# A nanobody against a winged helix-turn-helix protein

The target was a winged helix-turn-helix domain-containing protein from Actinomycetes, possibly a single domain of it.

Target sequence: MLPENDDDDVGPHPDIRPGAPTPLYEQVADLIEARVRAGELKVESRLPAERDLRDYYGVAYVTIRRAMEILRERGTVQTVHGRGTFVVRMPRSK

Starting nanobody: QVQLQESGGGLVQAGGSLRLSCAASERTPFVASYGWFRQGPGKEREFAAAIRVNDGSTYYADSVKGRFTISRDNDKNTVYLQMNSLKPDDTAVYYCAASNRNSRRFLARPEEYNYWGQGTQVTVSS

Computed backbone of the complex, before any changes:
């Protein structure tokens, strides 16, 4: 018997708060920056593909795209055409 | 990309114990789960154990339940498989695997895992 859907009964990552006033894309951006500050994601390293980030955070694809826009606006990441998105600066503490 | 390296394999007598380790590289953020799979001589690769990173939930194949324990050291980004009461049928190459996917229902499927180690041989003698 095939599964009823591809969603597999898994909600978003536990640190995502869907009911909070902060938009999901900003929450994702903040979580990625927290990993950079914690040293889990090094400066000059490449971020995973947007599809992998979507699967990891369990949010819509457009949410990931908007989170990447926020990170670029903050100067935390830079997208290099044909090569991907890289962490380029240590984000400041909040 | 996630890079995984297994260690701790070897030769052990039946009834003995062995602890496998799987070190994930420093460039392995965003892993949702780890799994251990094994492939015995002339057999298909089969699921042994998995652990979810976010909540530490563990899953075991029936053939190893009660004898094997998967665990994770968050600080060292290392996953372990403690194997007790080993039997000759446990002889296999053991593979560590990692998945980005935040999924609970398909952790026993090899297709759910994006990254694989090269394997470590475990041989259990009579």
């Amino acid at each position: 018997m095939l599964p009823e859907n591809d969603d597999d009964d898994v909600g978003p990552h536990p640190d995502i708060r869907p009911g909070a006033p902060t938009p999901l894309y900003e929450q994702v951006a903040d979580l990625i920056e927290a990993r950079v500050r914690a040293g889990e994601l090094k400066v000059e390293s490449r971020l995973p593909a947007e599809r992998d980030l979507r699967d990891y955070y369990g949010v819509a694809y457009v949410t990931i795209r908007r989170a990447m826009e926020i990170l670029r606006e903050r100067g935390t990441v830079q997208t290099v055409h044909g090569r991907g998105t890289f962490v380029v600066r240590m984000p400041r503490s909040k | 990309q996630v890079q995984l390296q297994e260690s701790g394999g070897g030769l052990v007598q039946a009834g003995g114990s062995l602890r496998l380790s799987c070190a994930a590289s420093e460039r392995t953020p965003f892993v949702a789960s780890y799994g251990w799979f094994r492939q015995g001589p002339g057999k298909e690769r089969e699921f042994a154990a998995a652990i979810r990173v976010n909540d530490g939930s563990t899953y075991y194949a029936d053939s190893v339940k009660g004898r094997f324990t998967i665990s994770r050291d968050n600080d060292k980004n290392t996953v372990y498989l403690q194997m007790n009461s080993l039997k000759p049928d446990d002889t296999a190459v053991y593979y560590c695997a990692a998945s980005n996917r935040n999924s609970r229902r398909f952790l026993a499927r090899p297709e759910e895992y994006n990254y694989w180690g090269q394997g470590t041989q475990v041989t259990v003698s009579s």

All structures and binding outcomes here were computed, not measured. Numbering runs sequentially along each chain, without an antibody scheme, and residues are the binder's unless assigned to the target.

In the starting design, F30 of CDR1 lay in a largely hydrophobic patch formed by target I32, R35, L41, P48, L53, Y56 and Y57. N54 of CDR2 hydrogen-bonded to target H13. In CDR3, N100 rested against target D52, N102 hydrogen-bonded to the target backbone at G11 and D55, R105 formed a salt bridge with target D9, and F106 met target P3.

Each trial was built on and compared with the template, the best design up to that point.

## Trial 1: F30P

With F30P in place, the binder was predicted to fall far short of the template. No reliable pose emerged. Proline probably could not cover the hydrophobic patch as the phenyl ring had, and it may also have distorted CDR1.

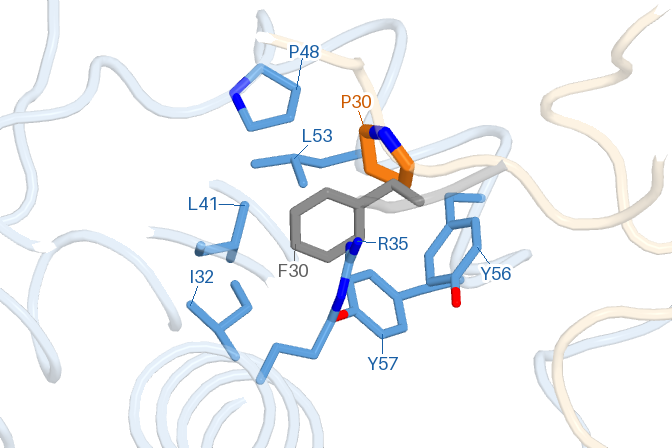
F30P near target L41, P48, L53, Y56 and Y57, with the old side chain gray, the new one orange and target residues blue. In every panel, a dashed line is a polar contact in that particular model; a bond that most other predictions lack is treated as absent in the text.

## Trial 2: S103N and A108T

According to the model, S103N and A108T likely had little effect on binding. Neither CDR3 position had held a steady contact. N103 now only grazed target D9 and V10, while T108 remained free. P29 gained a contact with target L41, but the template was kept.

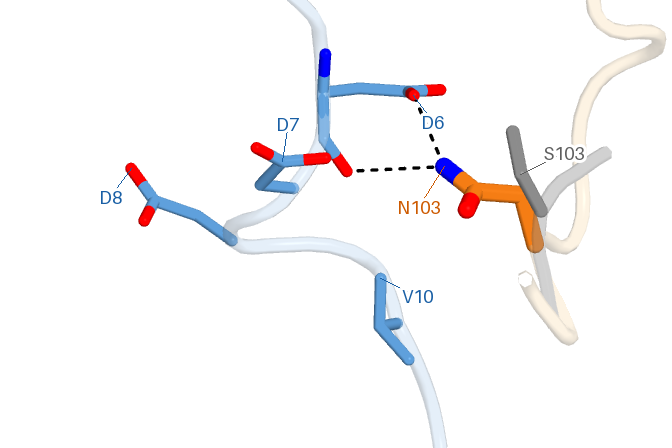
S103N with target D6, D7, D8 and V10.

## Trial 3: F30W and S103N

When F30W and S103N were introduced, the predicted verdict was essentially no change. Tryptophan occupied the same patch, exchanging target I32 and R35 for L47, and N103 brushed target D9. The patch apparently tolerated a larger ring, but the pair was not adopted.

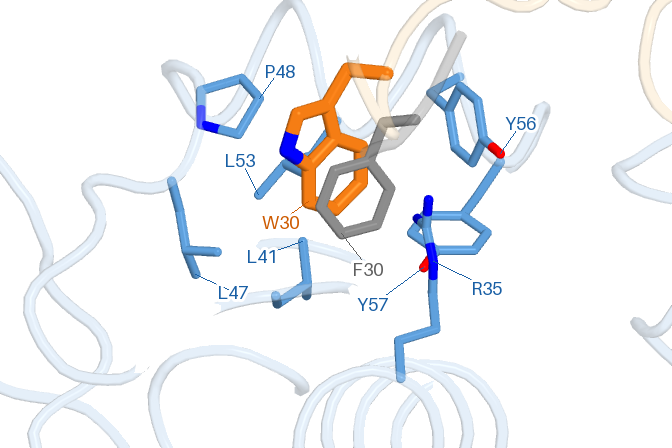
F30W with target L41, L47, P48, L53, Y56 and Y57.

## Trial 4: N100K and N102D

The N100K and N102D substitutions severely compromised predicted affinity, and the binder could not be placed with confidence. Both replaced neutral contact residues with charged ones. Aspartate may have been repelled near target D55, although its effect could not be separated from the lysine's.

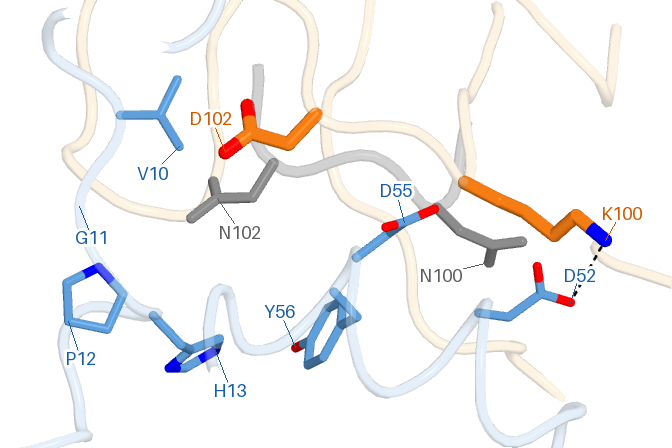
N100K and N102D with target G11, H13, D52, D55 and Y56.

## Trial 5: F30L and R104N

After F30L and R104N, the binder was expected to bind more loosely. Its pose was uncertain. Leucine is hydrophobic but offers less surface than an aromatic ring, which may have mattered. R104 had only skimmed target D9, yet its replacement could also have contributed.

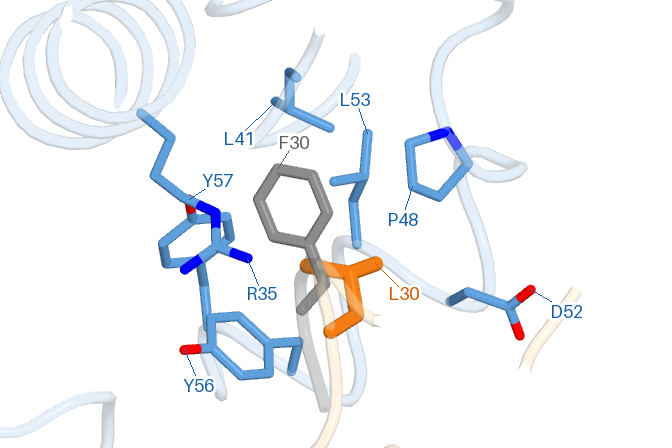
F30L with target R35, L41, P48, L53, Y56 and Y57.

## Trial 6: F30W, N100F and S103N

The computed effect of F30W, N100F and S103N was favorable, and all three entered the template. W30 covered the hydrophobic patch, while F100 kept the contact with target D52 and reached target P48. N103 made a backbone hydrogen bond with target V10, and R101 gained a salt bridge to target D55.

Only N100F distinguished this design from the neutral trial 3, so it made the difference in this background. Aromatic rings pack well against proline, a plausible source of the gain.

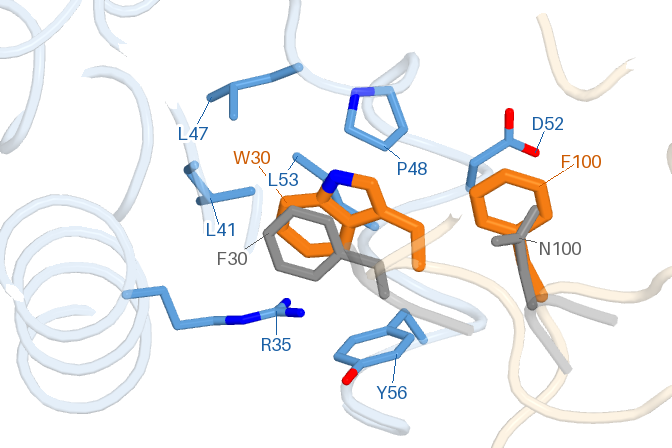
F30W and N100F with target L41, P48, D52, L53 and Y56.

## Trial 7: R104Y and R105Y

With R104Y and R105Y in place, the modelled binder underperformed the template. R104 had hovered along target residues D6 to V10, and R105 had shared a backbone hydrogen bond with target D8. Y104 found no lasting partner, and Y105 lay against target L2 and P3. Removing two positive charges probably weakened attraction to the acidic stretch.

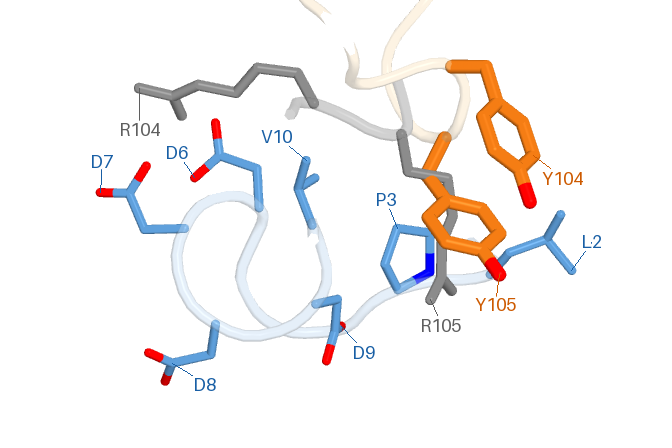
R104Y and R105Y with target L2, P3 and D6 through V10.

## Trial 8: N102P

By the model's account, N102P likely enhanced binding, and it was carried forward. In the template, N102 touched target H13 and Y56. Proline kept only the latter contact, while F106 gained one with target D8. Because proline restricts the backbone, it may have held CDR3 in a shape suited to binding.

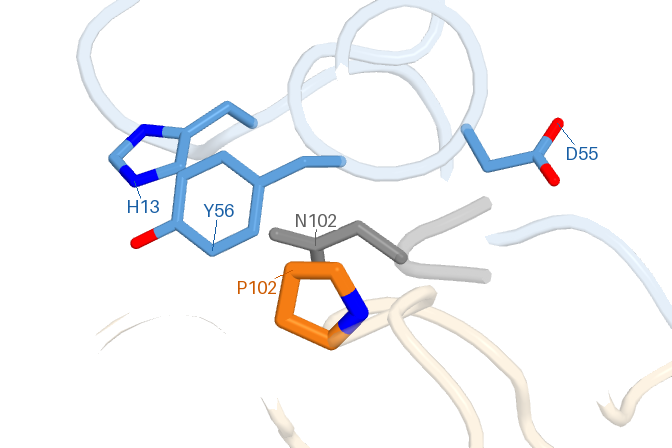
N102P with target H13, D55 and Y56.

## Trial 9: L107V and A108T

When L107V and A108T were introduced, the predicted verdict was improvement, and both joined the template. Position 107 stayed out of steady contact, but T108 reached target L2. Backbone hydrogen bonds also appeared between F100 and target Y56 and between F106 and target N5. The two β-branched residues may have adjusted the loop, though neither was tested alone.

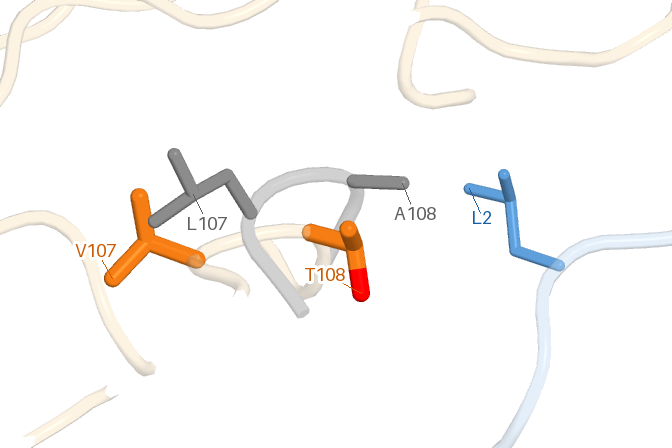
L107V and A108T with target L2.

## Trial 10: P29K, R101W and R109L

The P29K, R101W and R109L substitutions sharply reduced predicted affinity and left no dependable pose. The P29 backbone had hydrogen-bonded to target R35, R101 had paired with target D55, and R109 had lacked a regular partner. A lysine near the target's arginine and the loss of the salt bridge were both plausible causes.

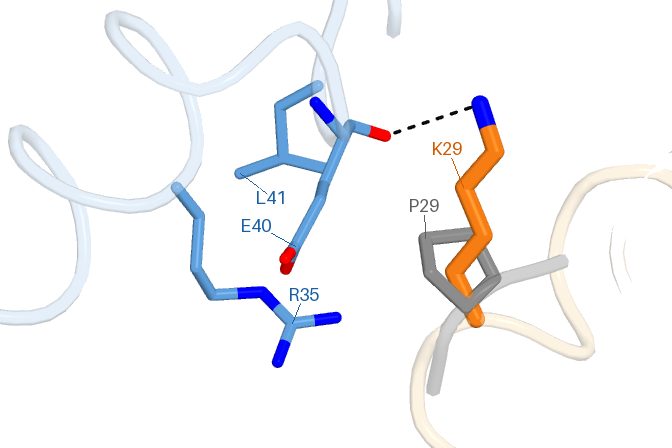
P29K with target R35, E40 and L41.

## Trial 11: F100D

After F100D, the binder was predicted to bind far more loosely, with no trustworthy placement. The substitution removed the ring lying against target P48 and D52. It likely also set a carboxylate beside target D52, replacing packing with repulsion.

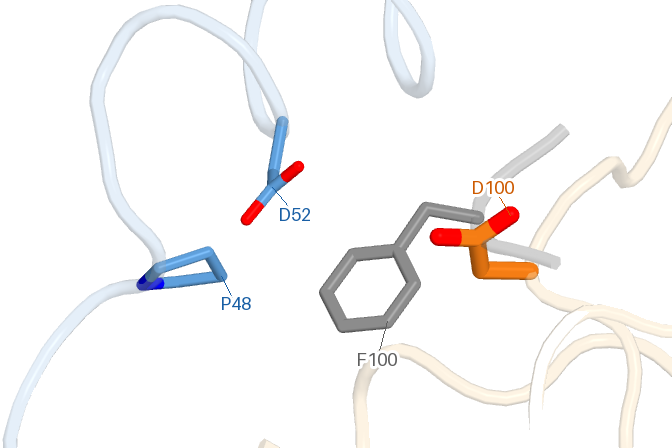
F100D with target P48 and D52.

## Trial 12: W30L and F106D

The computed effect of W30L and F106D was strongly unfavorable, and the binding geometry was unresolved. Two rings were lost, one from the hydrophobic patch and one from beside target N5. Leucine may have underfilled the patch, while aspartate added negative charge near the target's already acidic N-terminal segment.

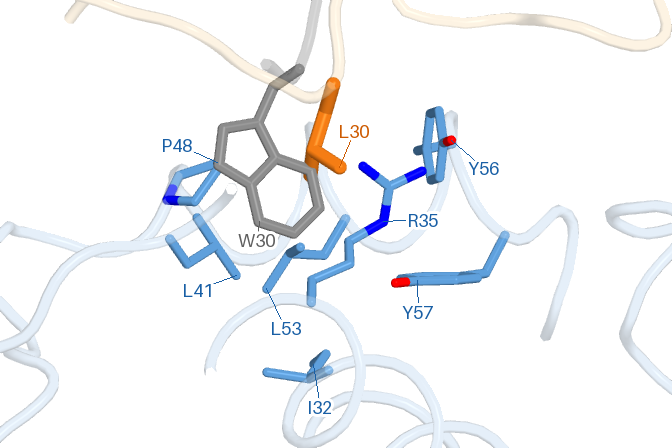
W30L with target L41, P48, L53, Y56 and Y57.

## Trial 13: R104N

With R104N alone, the binder fell below the template in predicted binding. Arginine had made only glancing contact with target N5, D9 and V10, and asparagine made none that persisted. Hydrogen bonds from F100 to target Y56 and from N103 to target G11 also disappeared, suggesting that position 104 helped seat the rest of CDR3.

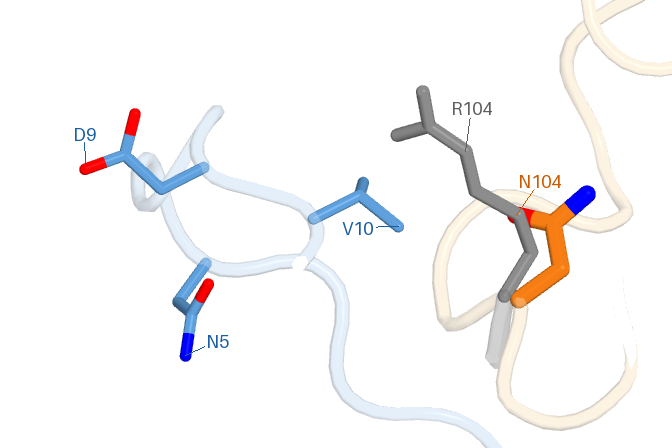
R104N with target N5, D9 and V10.

## Trial 14: R104F

The model indicated that R104F likely diminished binding. Phenylalanine did not settle against the target, the same two hydrogen bonds were lost, and framework F47 left target L2. A purely hydrophobic ring seemed a poor match for this mostly polar stretch.

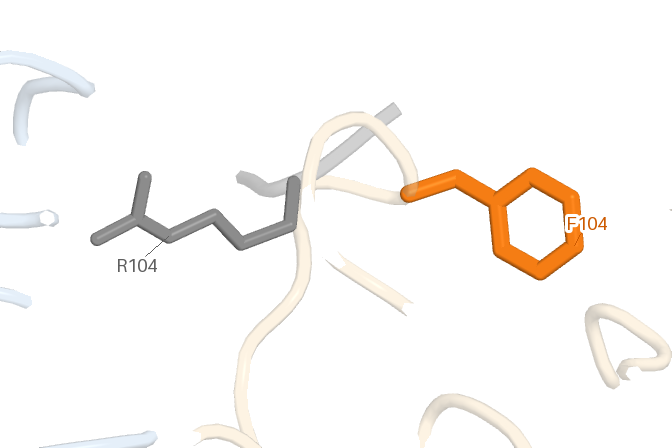
R104F, with the old binder laid onto the new pose and no target residue near enough to be drawn.

## Trial 15: R104H and R109K

When R104H and R109K were introduced, the prediction was for improved binding, and both were carried forward. H104 packed against target N5 and V10, which arginine had merely brushed, and Q1 gained contact with target P48. Position 109 remained unengaged. Histidine's compact polar ring may have fitted where asparagine and phenylalanine had not, although R109K could have shared the credit.

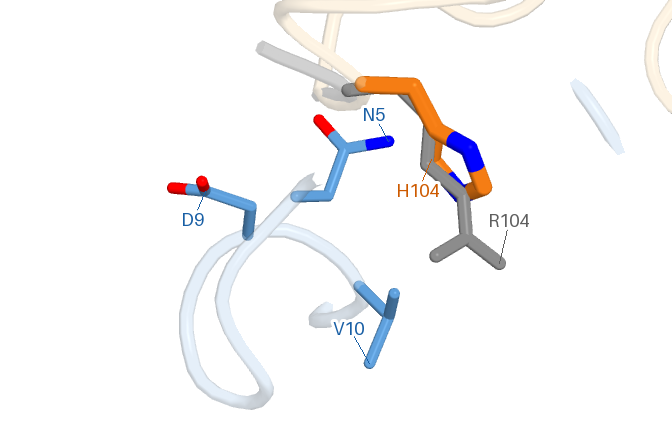
R104H with target N5, D9 and V10.

## Trial 16: F100Y and R105S

The F100Y and R105S substitutions greatly lowered computed affinity. Y100 still lay against target P48 and D52 but lacked the backbone hydrogen bond with target Y56. S105 lost the bond that the R105 backbone had made to target N5. Either the added hydroxyl or the loss of arginine may have unsettled the loop.

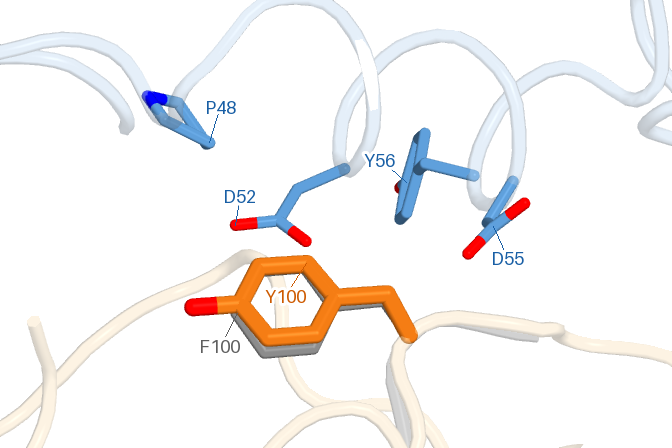
F100Y with target P48, D52, D55 and Y56.

## Trial 17: F106Y and Y115L

After F106Y and Y115L, much looser binding was predicted. F106 had rested on target P3 and E4, with its backbone bonded to target N5, whereas Y106 only grazed target V10. L115 gave up tyrosine's packing and hydrogen bond with target D52. Weakening two separate sites probably explained the size of the drop.

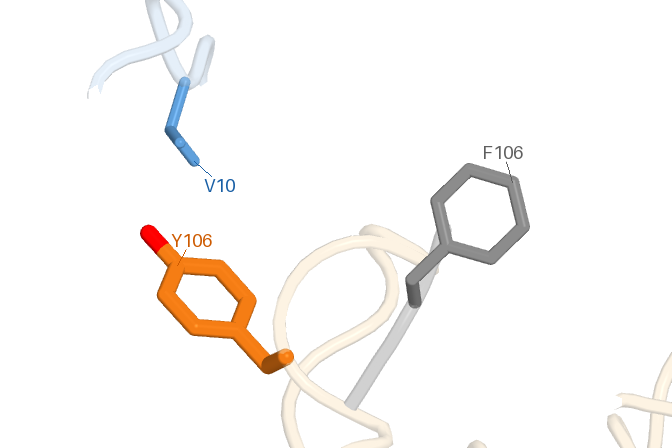
F106Y with target V10, the old binder laid onto the new pose.

## Trial 18: P102Y and N114Y

The modelled effect of P102Y and N114Y was highly unfavorable. The binder moved on the target, and position 102 left target Y56 for H13 and P14. N114 had hydrogen-bonded to both target D52 and D55, but Y114 reached only the latter. One or both tyrosines may have been too bulky for the earlier arrangement.

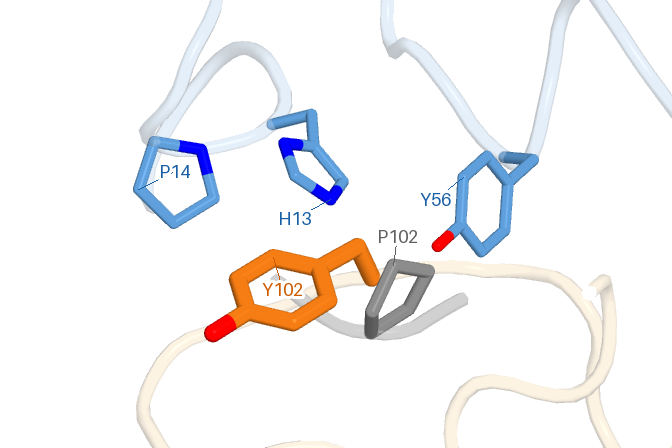
P102Y with target H13, P14 and Y56.

## Trial 19: F100L and R105K

With F100L and R105K in place, the binder was predicted to trail the template by a wide margin. Its position changed. L100 touched target P48, D52 and Y56 without the backbone hydrogen bond, while K105 lost the bond to target N5 and scarcely reached target D9. Preserving hydrophobicity and charge was apparently insufficient, suggesting that shape mattered at one or both positions.

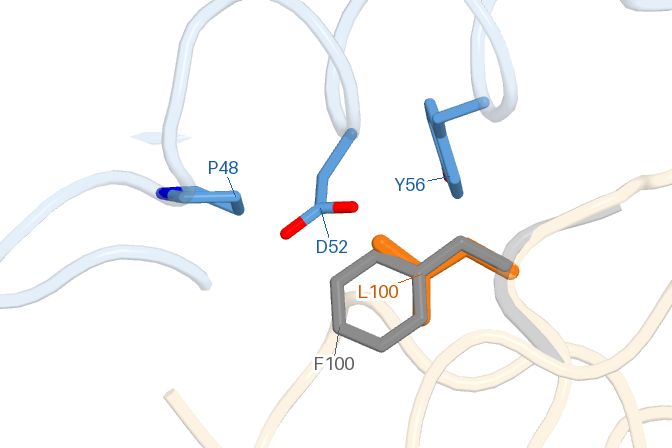
F100L with target P48, D52 and Y56.

## The resulting design

The best design came from trial 15 and carried F30W, N100F, N102P, S103N, R104H, L107V, A108T and R109K. Its predicted binding was far better than that of the starting design, and its interface was modelled with confidence.

Final sequence: QVQLQESGGGLVQAGGSLRLSCAASERTPWVASYGWFRQGPGKEREFAAAIRVNDGSTYYADSVKGRFTISRDNDKNTVYLQMNSLKPDDTAVYYCAASFRPNHRFVTKPEEYNYWGQGTQVTVSS

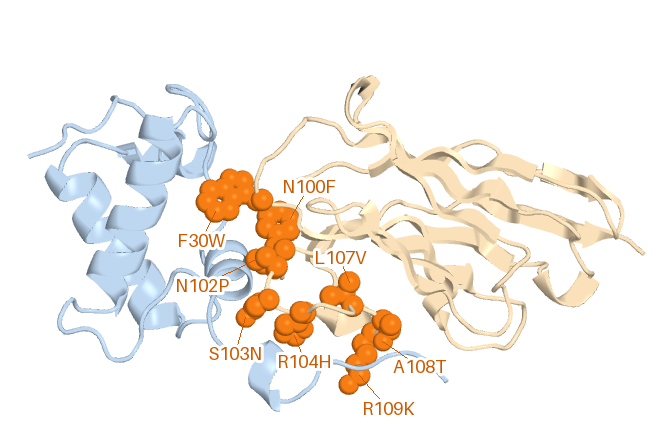
The final complex, with the target pale blue, the binder pale orange and side chains that differ from the start as orange spheres.

## What the target wants from a binder

On the hydrophobic patch around target L41, P48, L53, Y56 and Y57, the predictions favored a large aromatic residue at position 30, either phenylalanine or tryptophan. Beside it they favored phenylalanine at 100, against target P48 and D52, and proline at 102, against target Y56. The acidic target pair D52 and D55 was best served by designs that kept the R101 salt bridge and the hydrogen bonds of N114 and Y115.

Along the target's N-terminal segment, the favored run was N103, H104, R105 and F106, which combined packing with hydrogen bonds involving the backbone. Much of the evidence for these residues came from combined substitutions, so their individual contributions remained uncertain.

The predictions disfavored proline at 30, aspartate at 100, and asparagine or phenylalanine at 104. Combinations that put leucine at 30, added aspartate near acidic target residues or replaced R105 also fared poorly. Even conservative substitutions in CDR3 called for caution, since predicted losses often came with the disappearance of its backbone hydrogen bonds to the target.